Designing a minibinder against a metal-sensitive transcriptional regulator

The target was a metal-sensitive transcriptional regulator from the Terrabacteria group of bacteria, possibly one domain of the full protein. Its binding site lay along helices and a connecting loop toward the C-terminal end.

Target sequence: MKCDITIVNRLKRTQGQVNGVLKLIDNQASCEDIVTQLKAIRSSVDRVIGLITTSNLVQKIEEINKVDLEGIDEALNLLIKSI

Starting binder, 76 residues: MSFWEKLEEEVEEALQKFLERKLKEAGGDEGEEKKVLKRYKSMASALKKIIRKFKKAGVEEEDVRELFDLILELLQ

Here is the predicted structure of the unmutated complex.
Amino acid sequence: MKCDITIVNRLKRTQGQVNGVLKLIDNQASCEDIVTQLKAIRSSVDRVIGLITTSNLVQKIEEINKVDLEGIDEALNLLIKSI
Amino acid sequence: MSFWEKLEEEVEEALQKFLERKLKEAGGDEGEEKKVLKRYKSMASALKKIIRKFKKAGVEEEDVRELFDLILELLQ
Repeated sequence: MKCDITIVNRLKRTQGQVNGVLKLIDNQASCEDIVTQLKAIRSSVDRVIGLITTSNLVQKIEEINKVDLEGIDEALNLLIKSI
Repeated sequence: MSFWEKLEEEVEEALQKFLERKLKEAGGDEGEEKKVLKRYKSMASALKKIIRKFKKAGVEEEDVRELFDLILELLQ
């Protein structure tokens, strides 16, 4: 399983989003605003999980079948971005 | 019916269920419906390309099934 700098950067972005929610609470934002931001954070985490899991399985499939699936990463990224 | 034809049917059914669920969540909001339709089209295009690449490469059907079980679960 590969957890490289790309995953770290996505998690750092999510960390910033959580800090942003804490700031909204400090500034007495409505509960509706807070829920909206939390839903965005959940979506960001789901995309990271999907990217890691799917990339690892594709890599395993390429190793087992001894093939190189050219362009597959681009299609997978589009799919995960859209979920 | 071939493995690939069955897989394509499963993908289309899952995409239709995703579309119906998200449109219902949009509650008639035209702007949200446009976003849902754009997501649906992008996913359909990506999944079609993925299936095509696996088919051309001759990847073992069990491996394709395992990957697509994961992908279809993400669409739930």

All structures were computed, and every effect on binding came from a calculation rather than an experiment. Each trial made paired edits to the parent sequence, meaning the best binder so far, and was compared with it.

The first trial was Arg39Leu+Glu66Gln. Binder Arg39, on helix 2, had hydrogen-bonded to the backbone of target Ser82 and Ile83, while Glu66, on helix 3, lay against target Leu57. From what the model said, the pair likely diminished binding greatly. Gln66 kept its contact, but Leu39 only rested on target Ser82. Leucine's side chain cannot hydrogen-bond, which may have contributed.

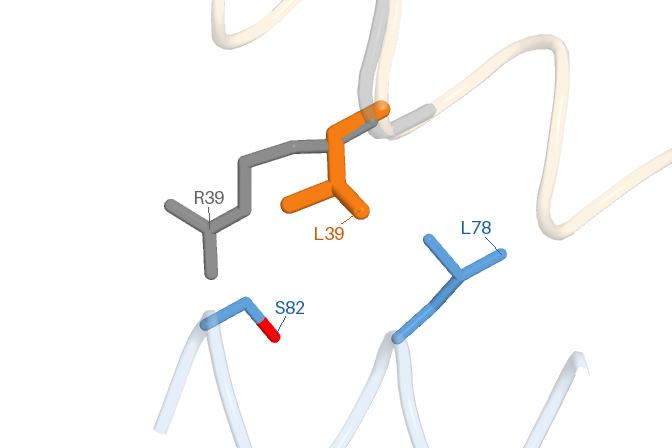
Arg39Leu near target Leu78 and Ser82, with the old binder laid onto the new pose, the old side chain gray, the new orange and target residues blue. Dashes in these pictures mark polar contacts in a single prediction; the text goes by what most predictions agree on, which may be fewer bonds.

Phe54Ile+Ile71Asp changed a helix 2 ring touching target Leu69 and a helix 3 side chain touching target Leu79. Predicted binding was sharply reduced. No reliable complex emerged, so new contacts could not be read. Placing aspartate's charge against a leucine was a plausible cost.

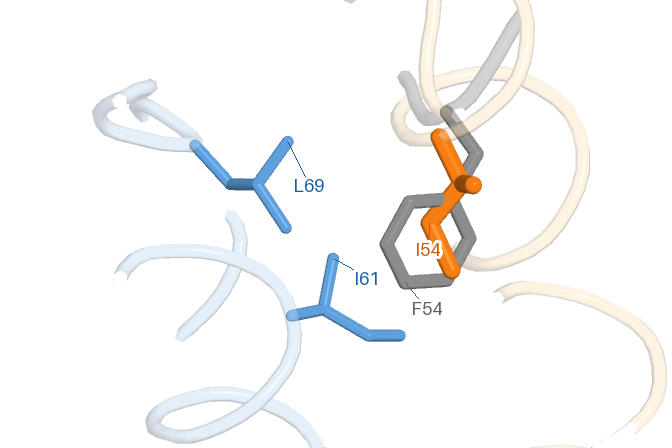
Phe54Ile beside target Ile61 and Leu69.

Next came Ala46Tyr+Leu67Gly. Binder Ala46, on helix 2, had met target Leu78 and Leu79, and Leu67, on helix 3, target Leu57, Val58 and Ile61. With these edits, the binder was expected to fall far short of the parent sequence. Its placement was uncertain. Glycine removes a hydrophobic side chain and destabilizes helices, and tyrosine may have crowded the interface.

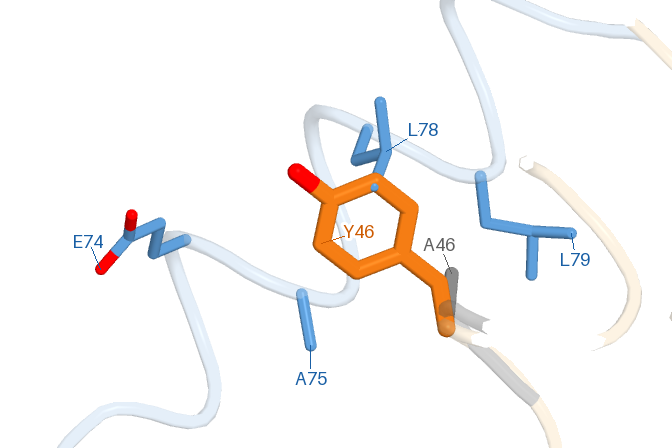
Ala46Tyr near target Ala75, Leu78 and Leu79, with the variant laid onto the earlier pose.

Ile50Phe+Ile71Phe put rings where helix 2 had touched target Ile72, Ala75 and Leu76 and helix 3 had touched target Leu79. The model indicated much weaker binding. Phe50 lost target Leu76, Phe71 added target Thr54, and binder Arg39 lost its hydrogen bonds. The extra bulk may have shifted the fit.

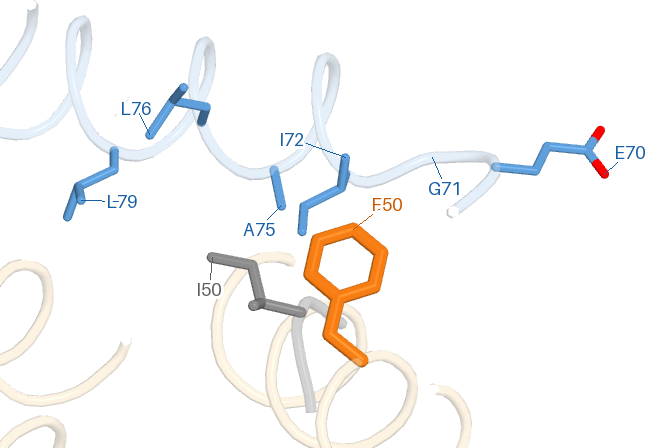
Ile50Phe among target Ile72, Ala75 and Leu76.

Leu47Ile+Ala57Glu edited helix 2, where binder Leu47 lay on target Leu79 and Ala57 grazed target Val67 and Leu69. Predicted binding was essentially unchanged. Ile47 kept its partner and Glu57 reached both loop residues more fully, but binder Lys53 lost a hydrogen bond, so gains and losses perhaps cancelled.

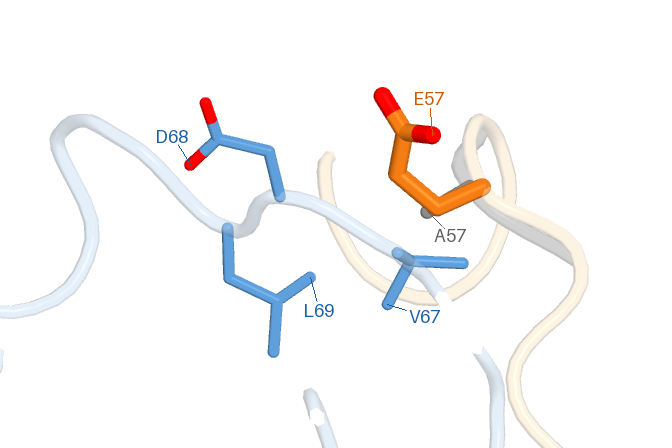
Ala57Glu beside target Val67, Asp68 and Leu69.

Arg39Met+Ser42Asn replaced the arginine bonded to the target's terminal backbone and a helix 2 serine touching target Leu78. This binder was predicted to underperform the parent sequence. Asn42 retained its contact, while Met39 lay on target Ser82 without hydrogen bonds. As with leucine, a nonpolar residue may have suited this spot poorly.

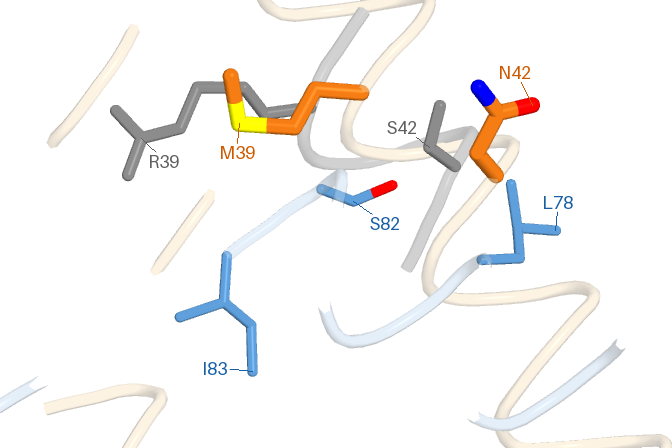
Arg39Met+Ser42Asn near target Leu78, Ser82 and Ile83.

Ser42Met+Leu70Asn changed that serine again, along with a helix 3 leucine resting on target Thr53. According to the model, binding likely stayed about the same. Met42 spread across target Leu78, Lys81 and Ser82, and Asn70 hydrogen-bonded to target Thr54 and the Gly50 backbone. Hydrophobic contacts lost elsewhere may have offset these additions.

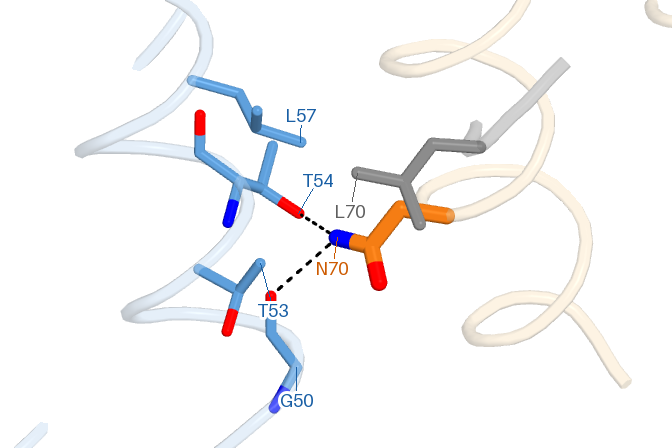
Leu70Asn near target Gly50, Thr53 and Thr54.

Ala46Lys+Leu47Met lengthened neighbouring binder residues that both touched target Leu79, with Ala46 also meeting target Leu78. Computed binding hardly moved. Both new residues kept those partners. Lysine's flexible hydrocarbon stem could presumably lie along the leucines while its charge reached water.

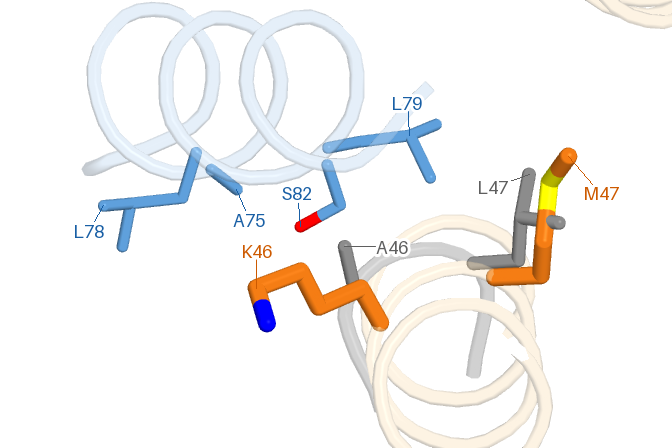
Ala46Lys+Leu47Met beside target Leu78 and Leu79.

In Met43Ala+Glu60Arg, the helix 2 methionine had covered target Leu79, Ser82 and Ile83, and the loop glutamate had hydrogen-bonded through its backbone to target Asn65. The binder was predicted to outbind the parent sequence, and both edits were carried forward. Ala43 only brushed its old partners and Arg60 kept the bond, while binder Phe18 gained target Ile83 and Phe54 gained target Ile61. The smaller residue may have let the helices settle differently, or arginine may have suited the target's acidic residues near the loop.

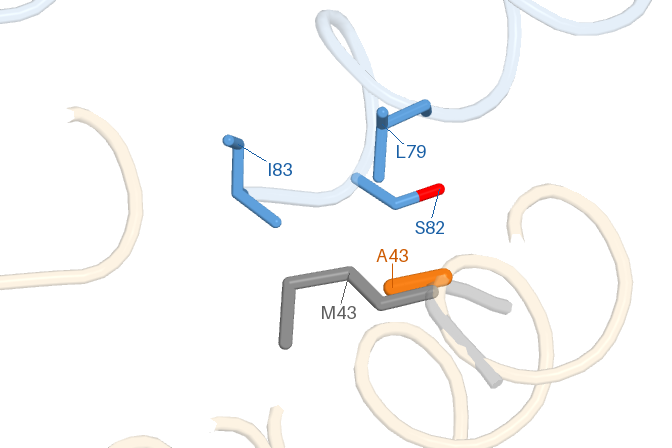
Met43Ala facing target Leu79, Ser82 and Ile83.

Arg39Gln+Phe54Trp followed. Binder Arg39 still had its hydrogen bonds but now sat near the like charge of target Arg47, and Phe54 touched target Ile61, Leu69 and Ile72. The model suggested stronger binding, and this became the parent sequence. Trp54 contacted target Val58, Ile61, Glu62 and Ile72 and hydrogen-bonded to Glu62, as its ring NH allows. Gln39 scarcely reached target Ser82, so arginine's bonds were dispensable here. Broader packing and relief of repulsion could both have helped.

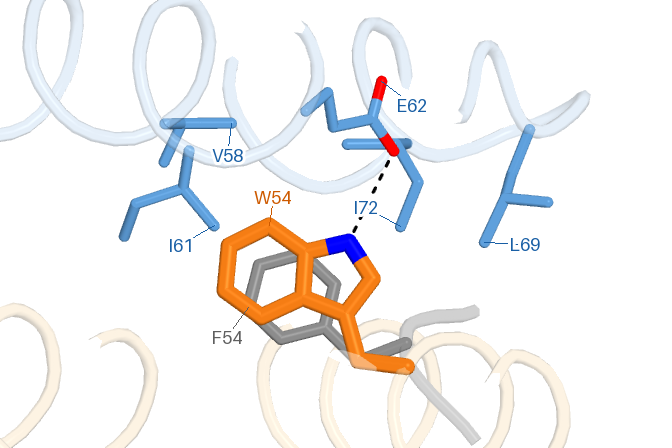
Phe54Trp among target Val58, Ile61, Glu62 and Ile72.

Leu67Phe+Leu70Ser altered helix 3, where binder Leu67 lay against target Thr54, Leu57 and Val58, and Leu70 made only glancing contact. Predicted binding was reduced. Phe67 traded target Leu57 for Leu76, Ser70 remained marginal, and binder Trp54 lost its bond to target Glu62. The new ring may have disturbed the tryptophan's seating.

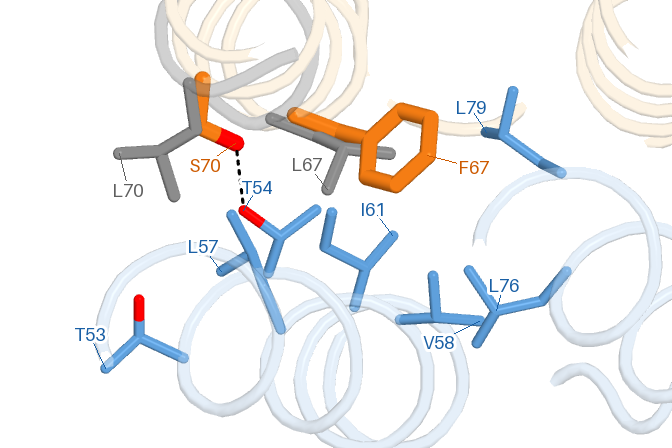
Leu67Phe+Leu70Ser near target Thr54, Leu57, Val58 and Leu76.

Ala43His+Arg60Leu replaced the alanine skimming target Leu79, Ser82 and Ile83 and the arginine whose backbone bonded to target Asn65. The variant was expected to bind far less well than the parent sequence, and no dependable pose was found. A rigid, polar ring may have fitted badly where methionine and alanine had been accommodated.

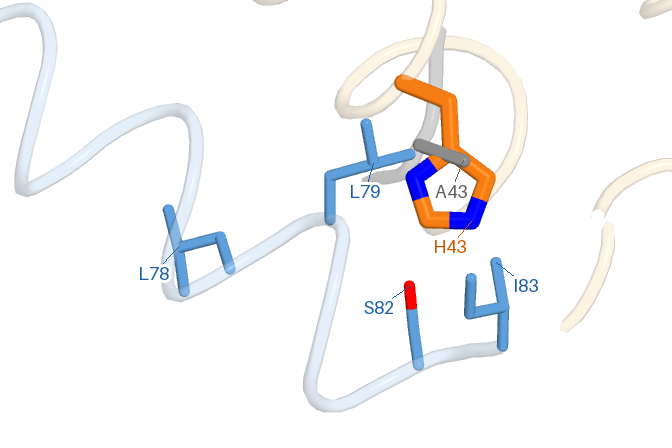
Ala43His facing target Leu79, Ser82 and Ile83.

Phe18Ala+Ala43Lys changed the same alanine and a helix 1 ring touching target Ile83. By the model's account, binding likely weakened greatly. The binder could not be placed with confidence. Removing the ring and introducing a charge could each have spoiled this hydrophobic corner.

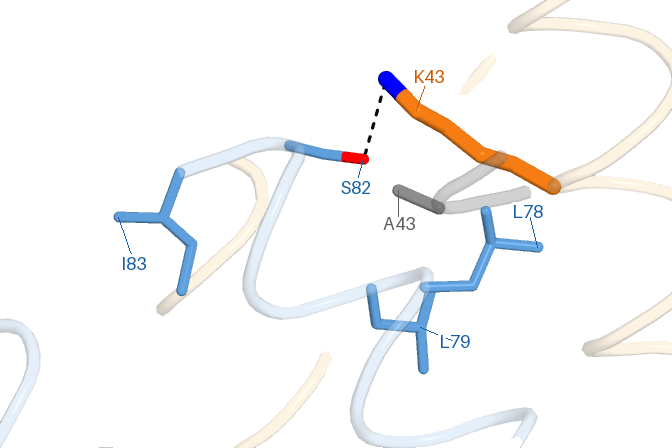
Ala43Lys near target Leu79, Ser82 and Ile83.

Trp54Phe+Arg60Glu restored the starting residues at the binder's contacts with target Glu62 and Asn65. Computed binding fell. Glu60 kept the backbone bond, but Phe54 touched only target Ile61 and Leu69, without a hydrogen bond. This supported a role for tryptophan, arginine or both, without separating them.

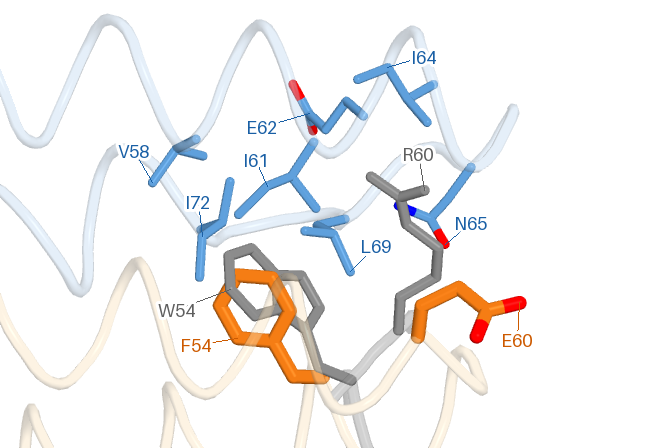
Trp54Phe+Arg60Glu near target Ile61, Glu62, Asn65 and Leu69.

Arg60Lys+Leu74Pro edited that loop position and a helix 3 leucine, which touched target Gly50, Leu51 and Ile83 and bonded through its backbone to target Arg47. The binder was predicted to trail the parent sequence badly, with no trustworthy pose. Lysine preserved the charge, so helix-breaking proline was the likelier cause.

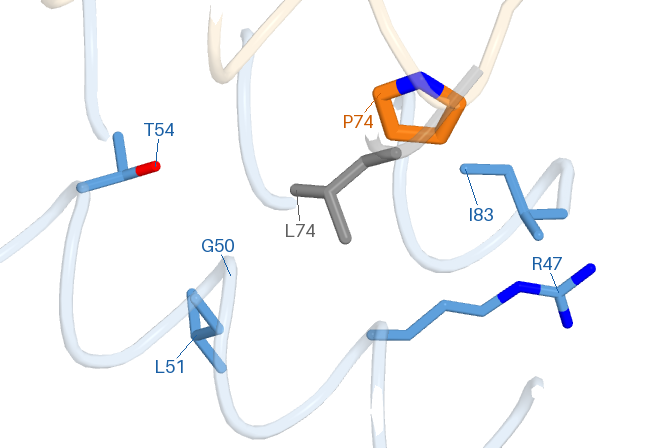
Leu74Pro near target Arg47, Gly50, Leu51 and Ile83.

Ala46Phe+Ala57Tyr enlarged helix 2 alanines, the former facing target Ala75, Leu78 and Leu79 and the latter target Leu69. The model pointed to a large loss of binding and gave no reliable complex. Rigid rings may have lacked room where flexible lysine and glutamate had earlier been tolerated.

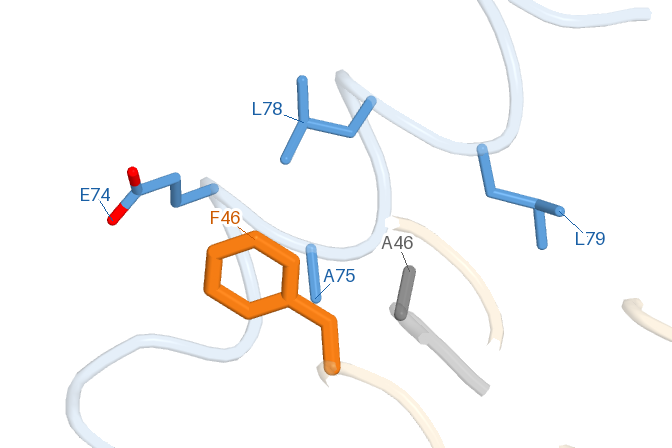
Ala46Phe beside target Ala75, Leu78 and Leu79.

Ala46Gln+Lys53His changed binder Ala46 again, plus a helix 2 lysine that lay on target Glu70 and Ile72 and hydrogen-bonded to the Glu70 backbone. Predicted binding dropped steeply, and the pose was uncertain. Since a long side chain had been tolerated at position 46, the loss of Lys53's reach and charge was a reasonable suspect.

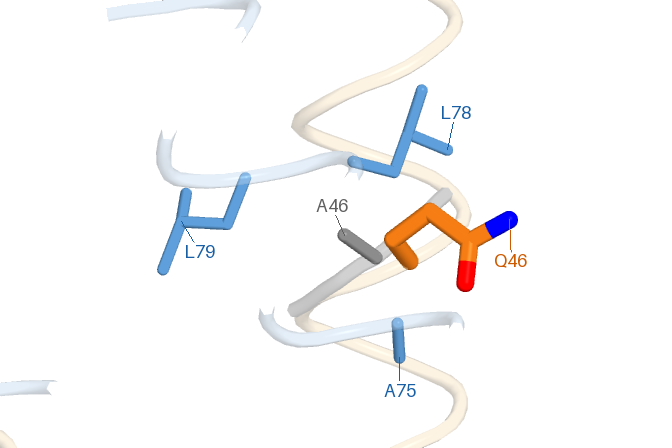
Ala46Gln near target Ala75, Leu78 and Leu79, with the variant laid onto the earlier pose.

In Ile50Leu+Arg60Tyr, the binder's isoleucine had touched target Ala75, and its arginine had bonded to target Asn65. The variant was expected to rank far below the parent sequence in binding. Leu50 shifted to target Ile72, Tyr60 kept the backbone bond and added target Ile64, and binder Trp54 lost target Glu62. Altered shape at either position may have displaced the tryptophan.

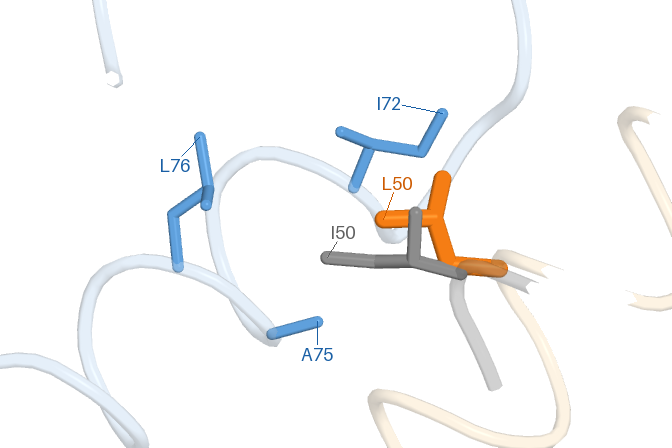
Ile50Leu among target Ile72, Ala75 and Leu76.

Lys49Met+Glu66Asp replaced a helix 2 lysine, salt-bridged to target Glu74 and touching Ala75, and the glutamate on target Leu57. From what the model said, the pair likely had little effect on binding. Met49 kept target Ala75 without the salt bridge, and Asp66 drew back from target Leu57. Those interactions were perhaps minor, or offset by new packing along helix 3.

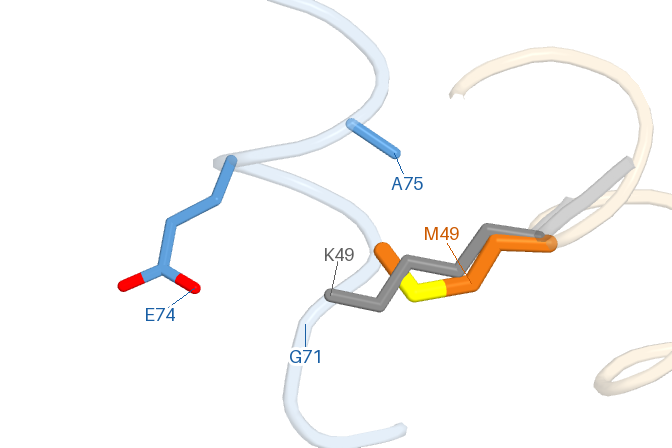
Lys49Met beside target Glu74 and Ala75.

The best design overall carried Arg39Gln+Met43Ala+Phe54Trp+Glu60Arg. It had a confidently modelled interface and was predicted to bind far better than the start.

Final sequence: MSFWEKLEEEVEEALQKFLERKLKEAGGDEGEEKKVLKQYKSAASALKKIIRKWKKAGVREEDVRELFDLILELLQ

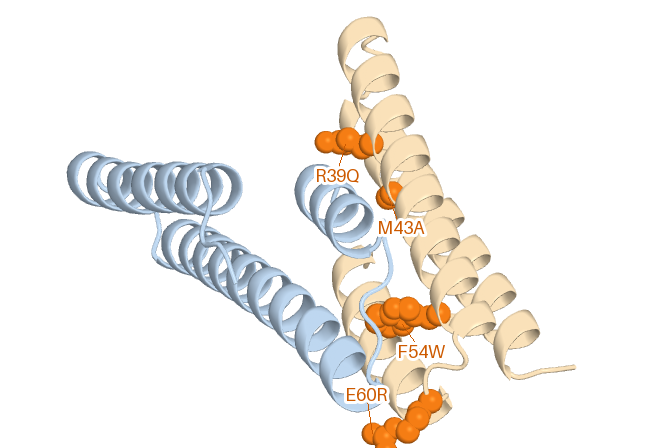
The final complex, with the target pale blue, the binder pale orange and side chains differing from the start as orange spheres.

Because edits came in pairs, each positional preference remained an inference. The predictions favored a hydrophobic face on binder helices 2 and 3: Ile50 against target Ala75, Leu67 against target Leu57 and Val58, Ile71 and an aliphatic residue at 47 against target Leu79, and Leu74 and helix 1's Phe18 against target Ile83. They favored tryptophan at binder position 54, filling the space by target Val58, Ile61 and Ile72 while bonding to Glu62. Around it, they favored Lys53 reaching the target Glu70 backbone and Arg60 beside target Asn65, with alanine at binder position 43 and neutral, polar glutamine at 39.

Binder positions 42, 49, 66 and 70 appeared more forgiving. The predictions argued against rings at binder positions 46, 50, 67 and 71, bulky polar or charged residues at 43, a charge at 71, and glycine or proline within helix 3. Overall, they favored side chains shaped to the target's hydrophobic surface, since extra contacts alone did not reliably improve predicted binding.